# A charged strand, a glycine loop and a short helix: an antibody Fv against a BFN domain-containing protein

## The chemical problem of the site

The target is a BFN domain-containing protein, and the binder is an antibody Fv, a heavy-chain variable domain paired with a light-chain one. The site mixes surfaces with different demands. One strand carries a row of basic side chains, which call for acidic partners. Beside it lie greasy isoleucines and a helix that offers both a carboxylate and a methionine. A loop with two adjacent glycines has no side chains to grip there, so a binder must use the loop's backbone or pack closely against it. A further edge combines proline, valine and arginine. A good binder has to satisfy charge, grease and bare backbone at once.

Structures and verdicts alike are computed: whether a replacement raises, lowers or preserves binding is a model's judgement, not a measurement. Residues are numbered sequentially along each chain, not by an antibody scheme.

Target sequence: MAVRVKARVRSGGNEIIGYALVNSGYETDSPELLVPSEMAEALGVYPNVKEAVVERYRAVGGSEVRMLRLREAGEVEVLAEGRSSQPVRCDLVVSEGEDELIISDKLASKLGIVIIDPGEGVWCFRDELGKRERR

Starting design, the first incumbent: VH: QVQLVQSGAEVKKPGASVKVSCKASGYTFKYGYMHWVRQAPGQRPEWMGWIIPIDGETKYSQKFQDRVNLTRDTSASTVFMELINLRFEDTAIYYCIRLGNPGPWGQGTLVTVSS VL: EIVLTQSPLSLPVTLGQPASISCRSSQDLEPELVDNLLNWFQQRPGQSPRRLIYKVSERDSGVPDRFSGSGSGTDFTLRISRVEAEDIGVYYCMQDRGLPYTFGQGTRLEIK

The two are predicted to dock like this:
Amino acid sequence: MAVRVKARVRSGGNEIIGYALVNSGYETDSPELLVPSEMAEALGVYPNVKEAVVERYRAVGGSEVRMLRLREAGEVEVLAEGRSSQPVRCDLVVSEGEDELIISDKLASKLGIVIIDPGEGVWCFRDELGKRERR
Amino acid sequence: QVQLVQSGAEVKKPGASVKVSCKASGYTFKYGYMHWVRQAPGQRPEWMGWIIPIDGETKYSQKFQDRVNLTRDTSASTVFMELINLRFEDTAIYYCIRLGNPGPWGQGTLVTVSS
Amino acid sequence: EIVLTQSPLSLPVTLGQPASISCRSSQDLEPELVDNLLNWFQQRPGQSPRRLIYKVSERDSGVPDRFSGSGSGTDFTLRISRVEAEDIGVYYCMQDRGLPYTFGQGTRLEIK
């Protein structure tokens, strides 16, 4: 069980709502959100990839996975009971092999997410530390 | 082609309830909000609430909080708006709305509350 | 709740001439936030409304470039650079900055 949060993702006059995995160790130079291709299509940013940067990653088992980076193309907001995070601008990284949104460490930090118990999926907002827990 | 198709017009008595359906097609239904708005004769549109199809979570305008209930059937790509304890001032056209690009409104459902 | 006030409420125009519609917000919609703050909808006679403009100034797909939006803070404007017969209808501003989402009163565009 990992921490998952409900996220609103906006781009180009479109929005989607989905659950996002908060992946400790997804290190990046800037805030980024990994977006499954189906969700990227619903968001209107795929397959139109004119401005995308192709990146290559090695999957388990040695095969190569290609992802498409859309710089500064998205805004992400965490939706929680009783409140939401500030929106955060981020890169969108489209993956054809994934079935959920994945939040990078830098994006999680800017969204104010604090992981309390990754095994139980427990987290809070930074300003709630010691006061309230969420799952 | 993105479409929202609503159920037909209804005539109701005060104190009754109404349930309006809205069937979505031409886009991936589960990933967005579905909003409901009504427009009484000669009045501006009035937002009633939204539902998130992926988990069924809702948010309602305070004005309607205790009388409106939004539900969905994801297998049928359909949202339902129920309004209870109808009053004469609830006479309006009720719309389901996708706020996006494209962002259609349903064709509208006239609900007339008359004794 | 955020109140939007449109002016004029009725706008007779001559075909081919520009038209301008104002929307004033009771609260500052300009922010640290970057979301869809102010939207414009068109409702042609006998049709459901459609969105023309989102995020103050961004046109939706398929919206003619004669439509433009501008403004900040509490004051916003929809402009039609050259009115055509198909532009007849009612125009609404709408804010999605804060719940409940709210609409302006509408501006009826008519040909003189």

## Heavy-chain loops and the glycine loop

Trial 1 makes the heavy-chain replacement D55N in CDR-H2. Predicted binding is greatly reduced, and the incumbent stays. Asp55 forms a salt bridge with the target's Lys6 and a hydrogen bond to its Tyr19. The model finds no definite placement for the variant, so the contacts of Asn55 cannot be read. A likely reason is charge: asparagine is close to aspartate in size but cannot form a salt bridge with lysine.

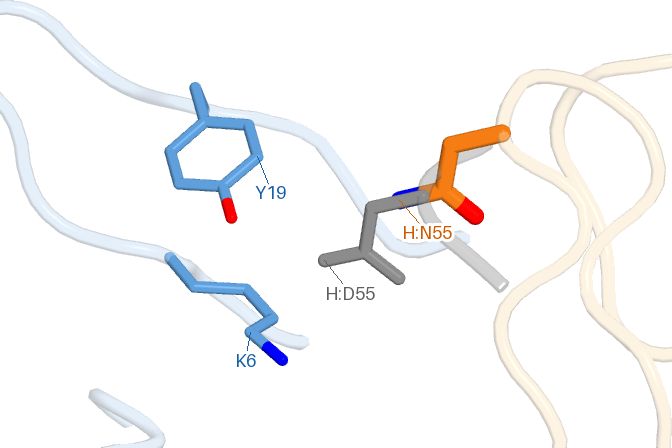
Heavy-chain D55N near target Lys6 and Tyr19, with the old side chain in gray, the new one in orange and the target's residues in blue. In every panel, a dashed line is a polar contact in that particular model; the text counts only contacts that most of the models share.

Trial 2 turns to CDR-H1 with heavy-chain Y31R. The replacement is predicted to be very harmful, so the incumbent is kept. Tyr31 packs against target Ile16, Glu38 and Met39, hydrogen-bonds to Glu38, and pairs backbone to backbone with Ile17. No reliable pose emerges for Arg31. Arginine could in principle pair with Glu38, but it lacks an aromatic ring to lay against Ile16 and Met39, which may be what costs it.

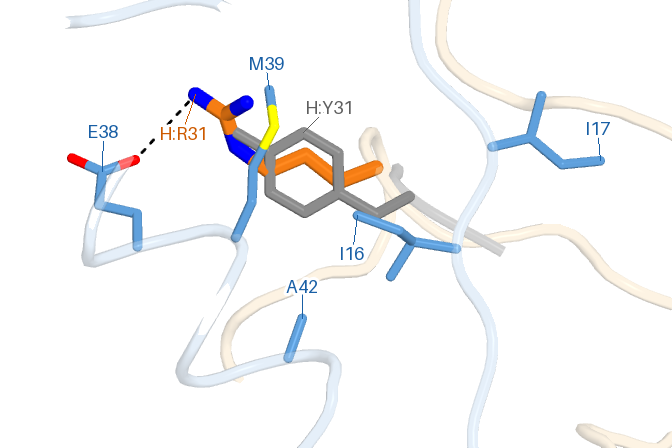
Heavy-chain Y31R near target Ile16, Ile17, Glu38, Met39 and Ala42.

Trial 3 places a large aromatic in CDR-H3, heavy-chain N101Y. It is expected to reduce affinity sharply, and the incumbent is unchanged. Asn101 reaches the target through its own backbone, which hydrogen-bonds to target Asn14. The variant's position is not settled by the model. Tyrosine has a backbone too, so the listed contact does not by itself explain the result.

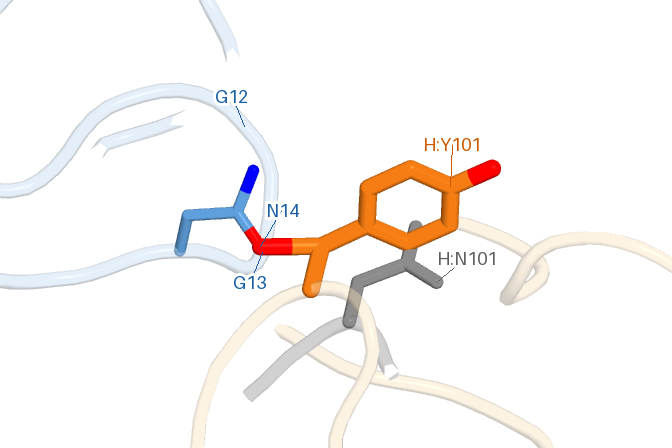
Heavy-chain N101Y near target Gly12, Gly13 and Asn14.

Trial 4 moves to the light-chain framework with Y54L. This replacement is predicted to diminish binding by a wide margin and is not carried forward. Tyr54 packs on target Gly12 and Gly13, and its side chain hydrogen-bonds to the backbone of Gly12. The model gives no trustworthy pose for Leu54. Leucine is greasy but has no hydroxyl, so it cannot replace that hydrogen bond, a plausible source of the loss.

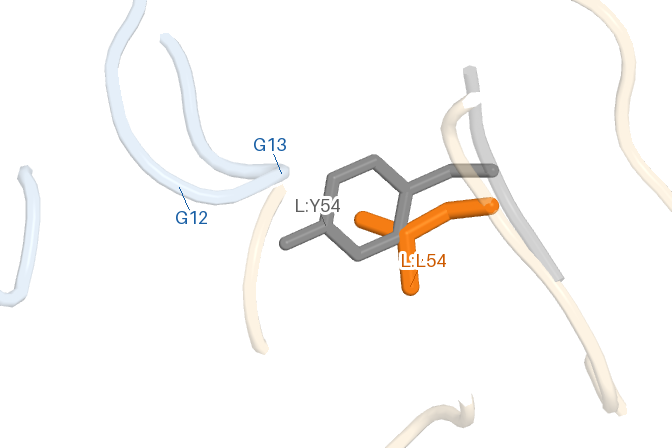
Light-chain Y54L near target Gly12 and Gly13, with the variant laid onto the earlier design's pose.

Trial 5 returns to CDR-H3 with heavy-chain N101A. Here too the replacement is predicted to be strongly harmful, and the incumbent remains. The contact at stake is again the backbone hydrogen bond from Asn101 to target Asn14, and again the pose is uncertain. Alanine is small where tyrosine is large, so bulk alone cannot account for both results. What the two share is the loss of asparagine's amide, though the contacts seen so far give that side chain no clear role.

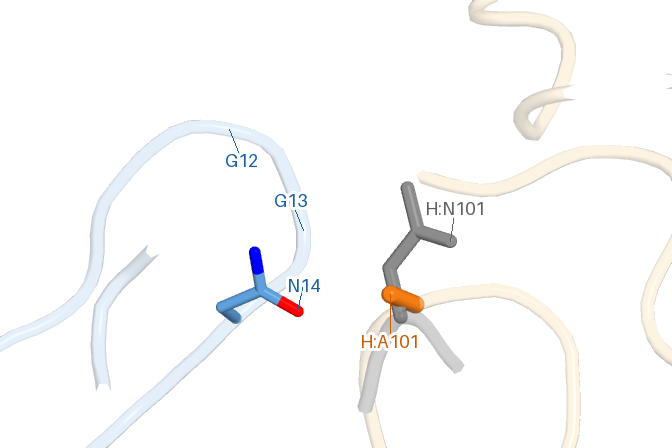
Heavy-chain N101A near target Gly12, Gly13 and Asn14.

## Heavy-chain CDR-H2 beside the basic strand

Trial 6 makes the heavy-chain replacement I52E. Predicted binding is improved, and the variant becomes the incumbent. Ile52 packs on target Ile17; Glu52 keeps that packing and adds a salt bridge with Lys6. Nearby, heavy-chain Glu57 gives up its own salt bridge with Lys6, while Tyr31 gains packing on Ala42. The benefit probably comes from placing a negative charge at position 52, close to the lysine, without leaving the isoleucine.

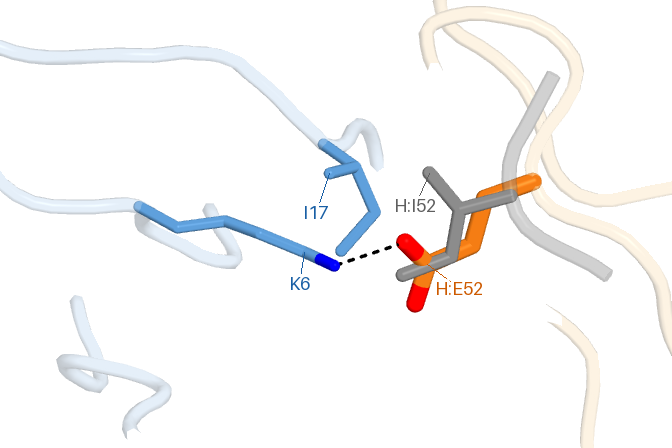
Heavy-chain I52E near target Lys6 and Ile17.

Trial 7 tests the same position again, now as heavy-chain E52Y. Affinity is expected to fall steeply, so Glu52 stays in the incumbent. The model offers no dependable pose for Tyr52, and its contacts remain unknown. Tyrosine could still pack on target Ile17, but it has no carboxylate for Lys6. That fits the preceding trial, in which the acidic residue is preferred to a neutral one.

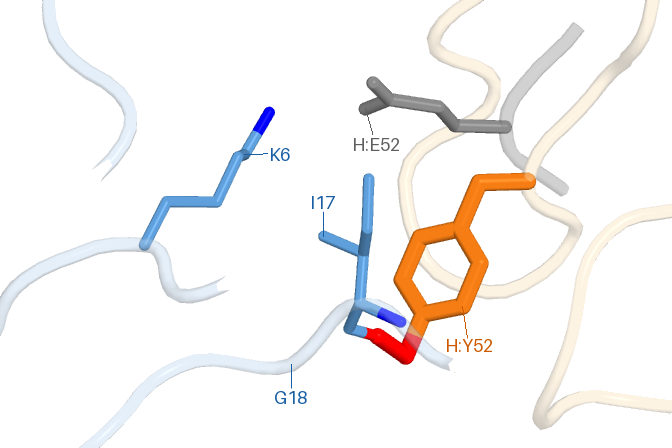
Heavy-chain E52Y near target Lys6, Ile17 and Gly18.

## Heavy-chain CDR-H1 over the central strands

Trial 8 makes the heavy-chain replacement Y33I. It is predicted to boost binding by a large margin and becomes the incumbent. Tyr33 hydrogen-bonds to target Arg8 and packs on Arg8, Glu15 and Ile17. Ile33 gives up the hydrogen bond but packs on the same three residues. On the light chain, Leu33 and Val34 now pack on target Val88, and Lys55 forms a salt bridge with Glu75; heavy-chain Thr28 loses its packing on Glu38. A compact, greasy side chain may suit Ile17 better, but the local contacts do not explain so large a gain.

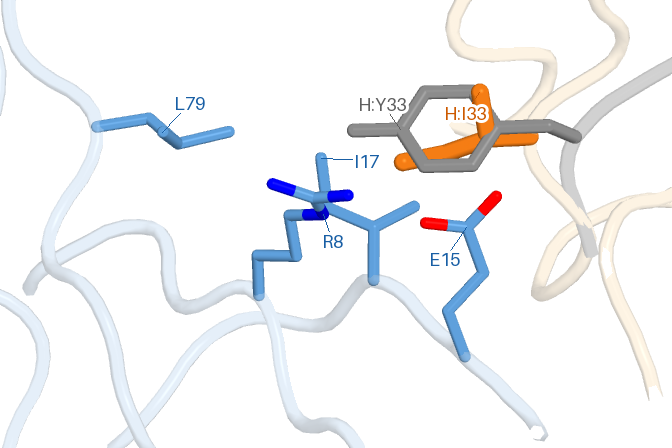
Heavy-chain Y33I near target Arg8, Glu15, Ile17 and Leu79.

## Light-chain CDR-L1 at the proline and valine edge

Trial 9 makes the light-chain replacement L33V. Predicted binding is essentially unchanged, and the incumbent is retained. Leu33 packs on target Val88, whereas Val33 makes only slight contact with Pro87 and Arg89, and neighboring Val34 also loses its packing on Val88. Both side chains are hydrophobic, which may be why the thinner contact costs so little.

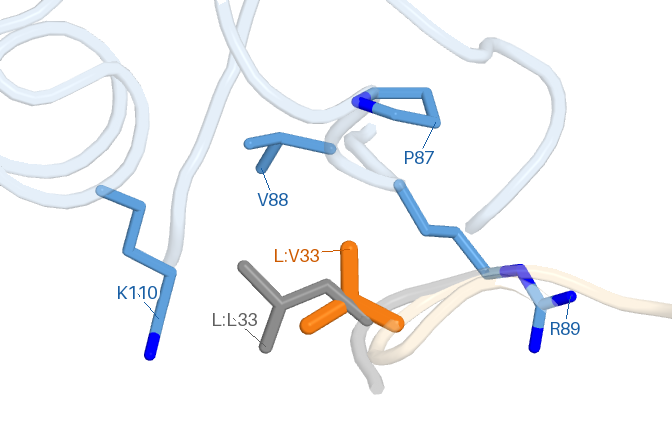
Light-chain L33V near target Pro87, Val88, Arg89 and Lys110.

Trial 10 exchanges a rigid residue for a polar one, light-chain P31N. The replacement is predicted to be harmless, neither helping nor hurting, and the incumbent stands. Pro31 only grazes target Gln86, and Asn31 only grazes Pro87. With so little contact on either side of the exchange, this position probably has little influence.

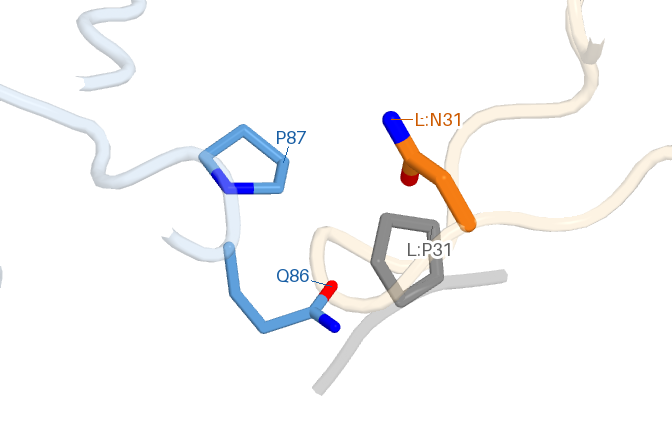
Light-chain P31N near target Gln86 and Pro87.

## CDR-H1 near the helix, alone and with the light chain

Trial 11 gives heavy-chain position 32 a side chain, G32L. Predicted binding is reduced, and the incumbent is kept. Gly32 has no lasting contact with the target; Leu32 gains only light touches on Glu15, Ile16 and Ala42. Leucine adds bulk without a firm new contact, which may be the trouble, although the contacts show no specific clash.

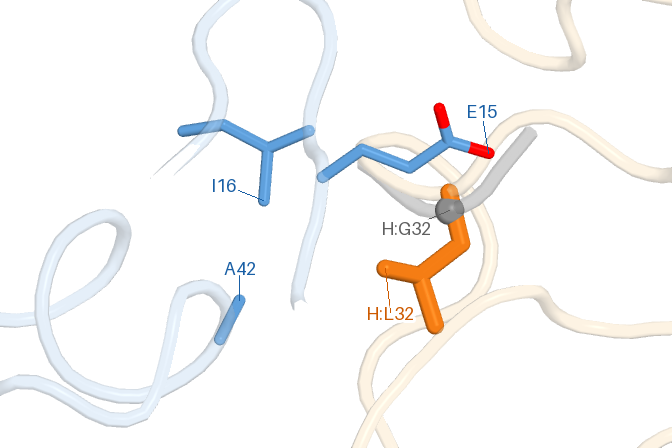
Heavy-chain G32L near target Glu15, Ile16 and Ala42.

Trial 12 combines heavy-chain G32L with light-chain L33D. The pair is expected to reduce affinity, and the incumbent does not change. Leu32 again touches Glu15, Ile16 and Ala42 only lightly. Asp33 exchanges the packing of Leu33 on Val88 for a salt bridge with target Lys110 and a backbone hydrogen bond to Arg89. Elsewhere on the light chain, Tyr101 gains a hydrogen bond to target Arg10, but Lys55 loses its salt bridge with Glu75, Asp96 loses its own with Arg10, and Arg97 comes near the like-charged Arg10. Lost charge pairs may contribute, but G32L is harmful by itself, so the share due to L33D is unresolved.

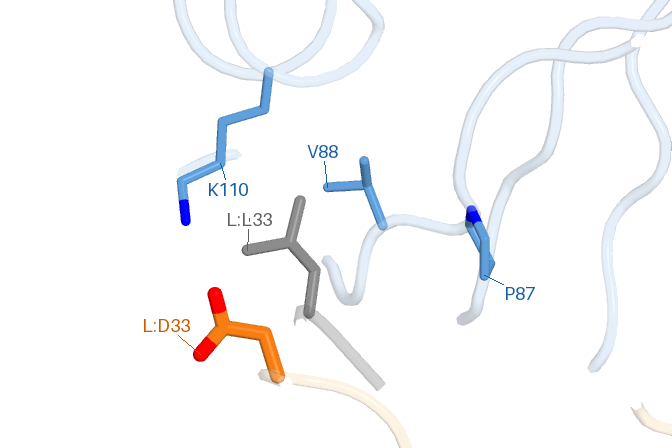
Light-chain L33D, from the G32L/L33D pair, near target Pro87, Val88 and Lys110.

Trial 13 joins heavy-chain T28H to light-chain Y54L. Together they are predicted to diminish binding severely, and neither is carried forward. Thr28 barely meets target Glu38, while His28 hydrogen-bonds to Glu41 and packs on Glu41 and Ala42. At the other end, Tyr54 loses its hydrogen bond to the backbone of Gly12, Leu54 only brushes Gly13, and light-chain Arg51 no longer packs on Gly13. The weakened hold on the glycines is a likely cause, in keeping with the earlier test of Y54L alone; T28H has no separate test.

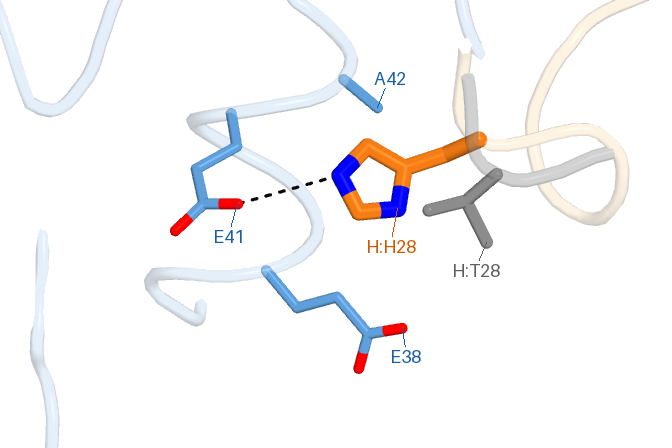
Heavy-chain T28H, from the T28H/Y54L pair, near target Glu38, Glu41 and Ala42.

## Heavy-chain CDR-H3 over the glycine loop

Trial 14 makes two heavy-chain replacements, R98L/G100N. Predicted binding is improved, and the pair enters the incumbent. Arg98 hydrogen-bonds to the backbone of target Glu15, and Leu98 has no steady contact. Asn100 takes over a hydrogen bond to that backbone and packs on Asn14, which Gly100 only skims. Asn101, unaltered, now hydrogen-bonds through its side chain to the backbone of Gly12, pairs backbone to backbone with Gly13 and packs on it. The added polar contacts plausibly help, but the trial cannot divide the gain between the two replacements.

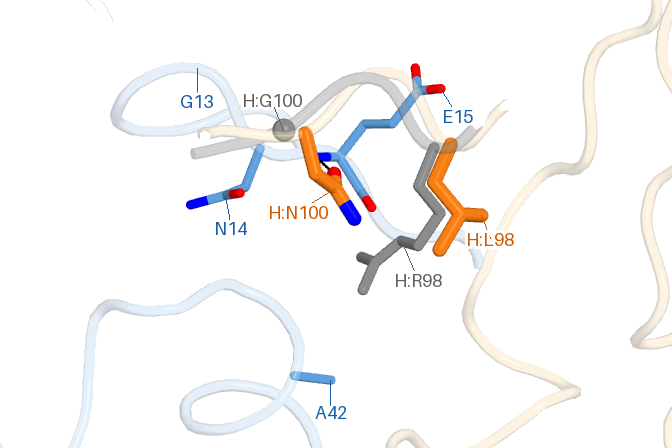
Heavy-chain R98L/G100N near target Gly13, Asn14, Glu15 and Ala42.

## The far side of light-chain CDR-L1

Trial 15 makes the light-chain replacement L37Y. Predicted binding is unchanged, so the incumbent remains. Leu37 lies lightly against target Arg10 and Glu75. Tyr37 packs on Arg10 and Pro87 and hydrogen-bonds to Glu75, but light-chain Tyr101 loses its hydrogen bond to Arg10. The gain and the loss may roughly cancel.

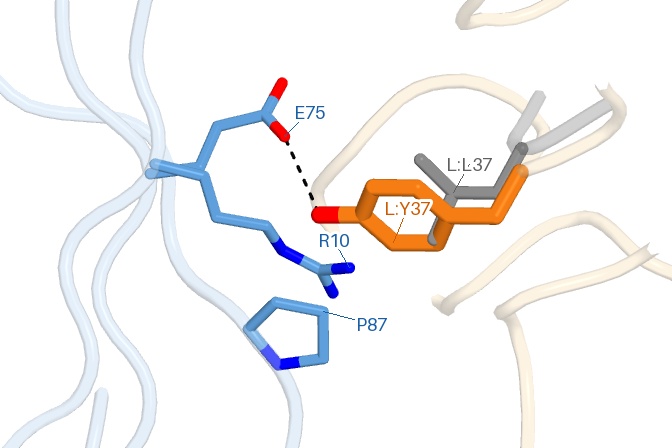
Light-chain L37Y near target Arg10, Glu75 and Pro87.

## The resulting complex

The overall best is the incumbent from trial 14, which carries heavy-chain Y33I/I52E/R98L/G100N and an unaltered light chain. Its predicted binding is far better than that of the starting design, and its modelled interface is confident. Whether it binds in reality is unknown.

Final design: VH: QVQLVQSGAEVKKPGASVKVSCKASGYTFKYGIMHWVRQAPGQRPEWMGWIEPIDGETKYSQKFQDRVNLTRDTSASTVFMELINLRFEDTAIYYCILLNNPGPWGQGTLVTVSS VL: EIVLTQSPLSLPVTLGQPASISCRSSQDLEPELVDNLLNWFQQRPGQSPRRLIYKVSERDSGVPDRFSGSGSGTDFTLRISRVEAEDIGVYYCMQDRGLPYTFGQGTRLEIK

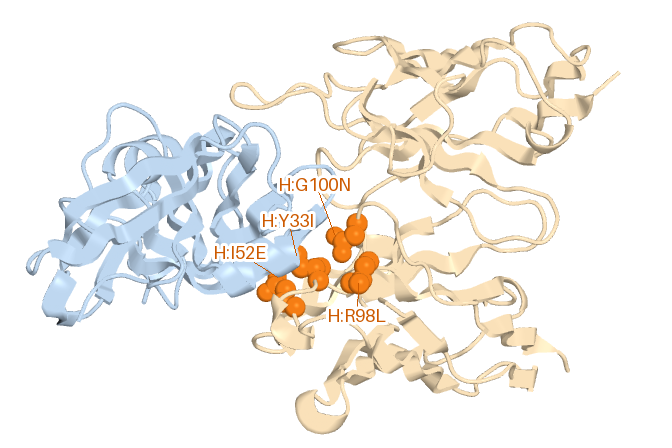
The whole final complex, with the target in pale blue, the binder in pale orange and the side chains that differ from the start as orange spheres.

## What this target wants from a binder

The predictions favor acidic side chains in heavy-chain CDR-H2 facing target Lys6. Asp55 should keep its charge, and at position 52 glutamate is preferred to both isoleucine and tyrosine. In CDR-H1, position 31 favors tyrosine over arginine, beside Ile16, Met39 and Glu38. Position 33 favors isoleucine over tyrosine, and position 32 is better left as glycine than filled with leucine.

The glycine loop calls for side chains that can hydrogen-bond to its backbone. Light-chain Tyr54 fills this role, and leucine there is best avoided. Heavy-chain Asn101 is favored over both tyrosine and alanine, and its side chain contacts Gly12 in the final model. Asn100 appears useful beside it, though only as tested together with Leu98.

Light-chain CDR-L1 is more tolerant: single replacements at positions 31, 33 and 37 leave predicted binding about level. Aspartate at 33 remains unresolved, as does histidine at heavy-chain position 28, because each is tested only beside a replacement that is harmful alone. The wider lesson the predictions favor is to match charge at Lys6, keep polar reach over the glycines, and avoid bulk that brings no firm contact.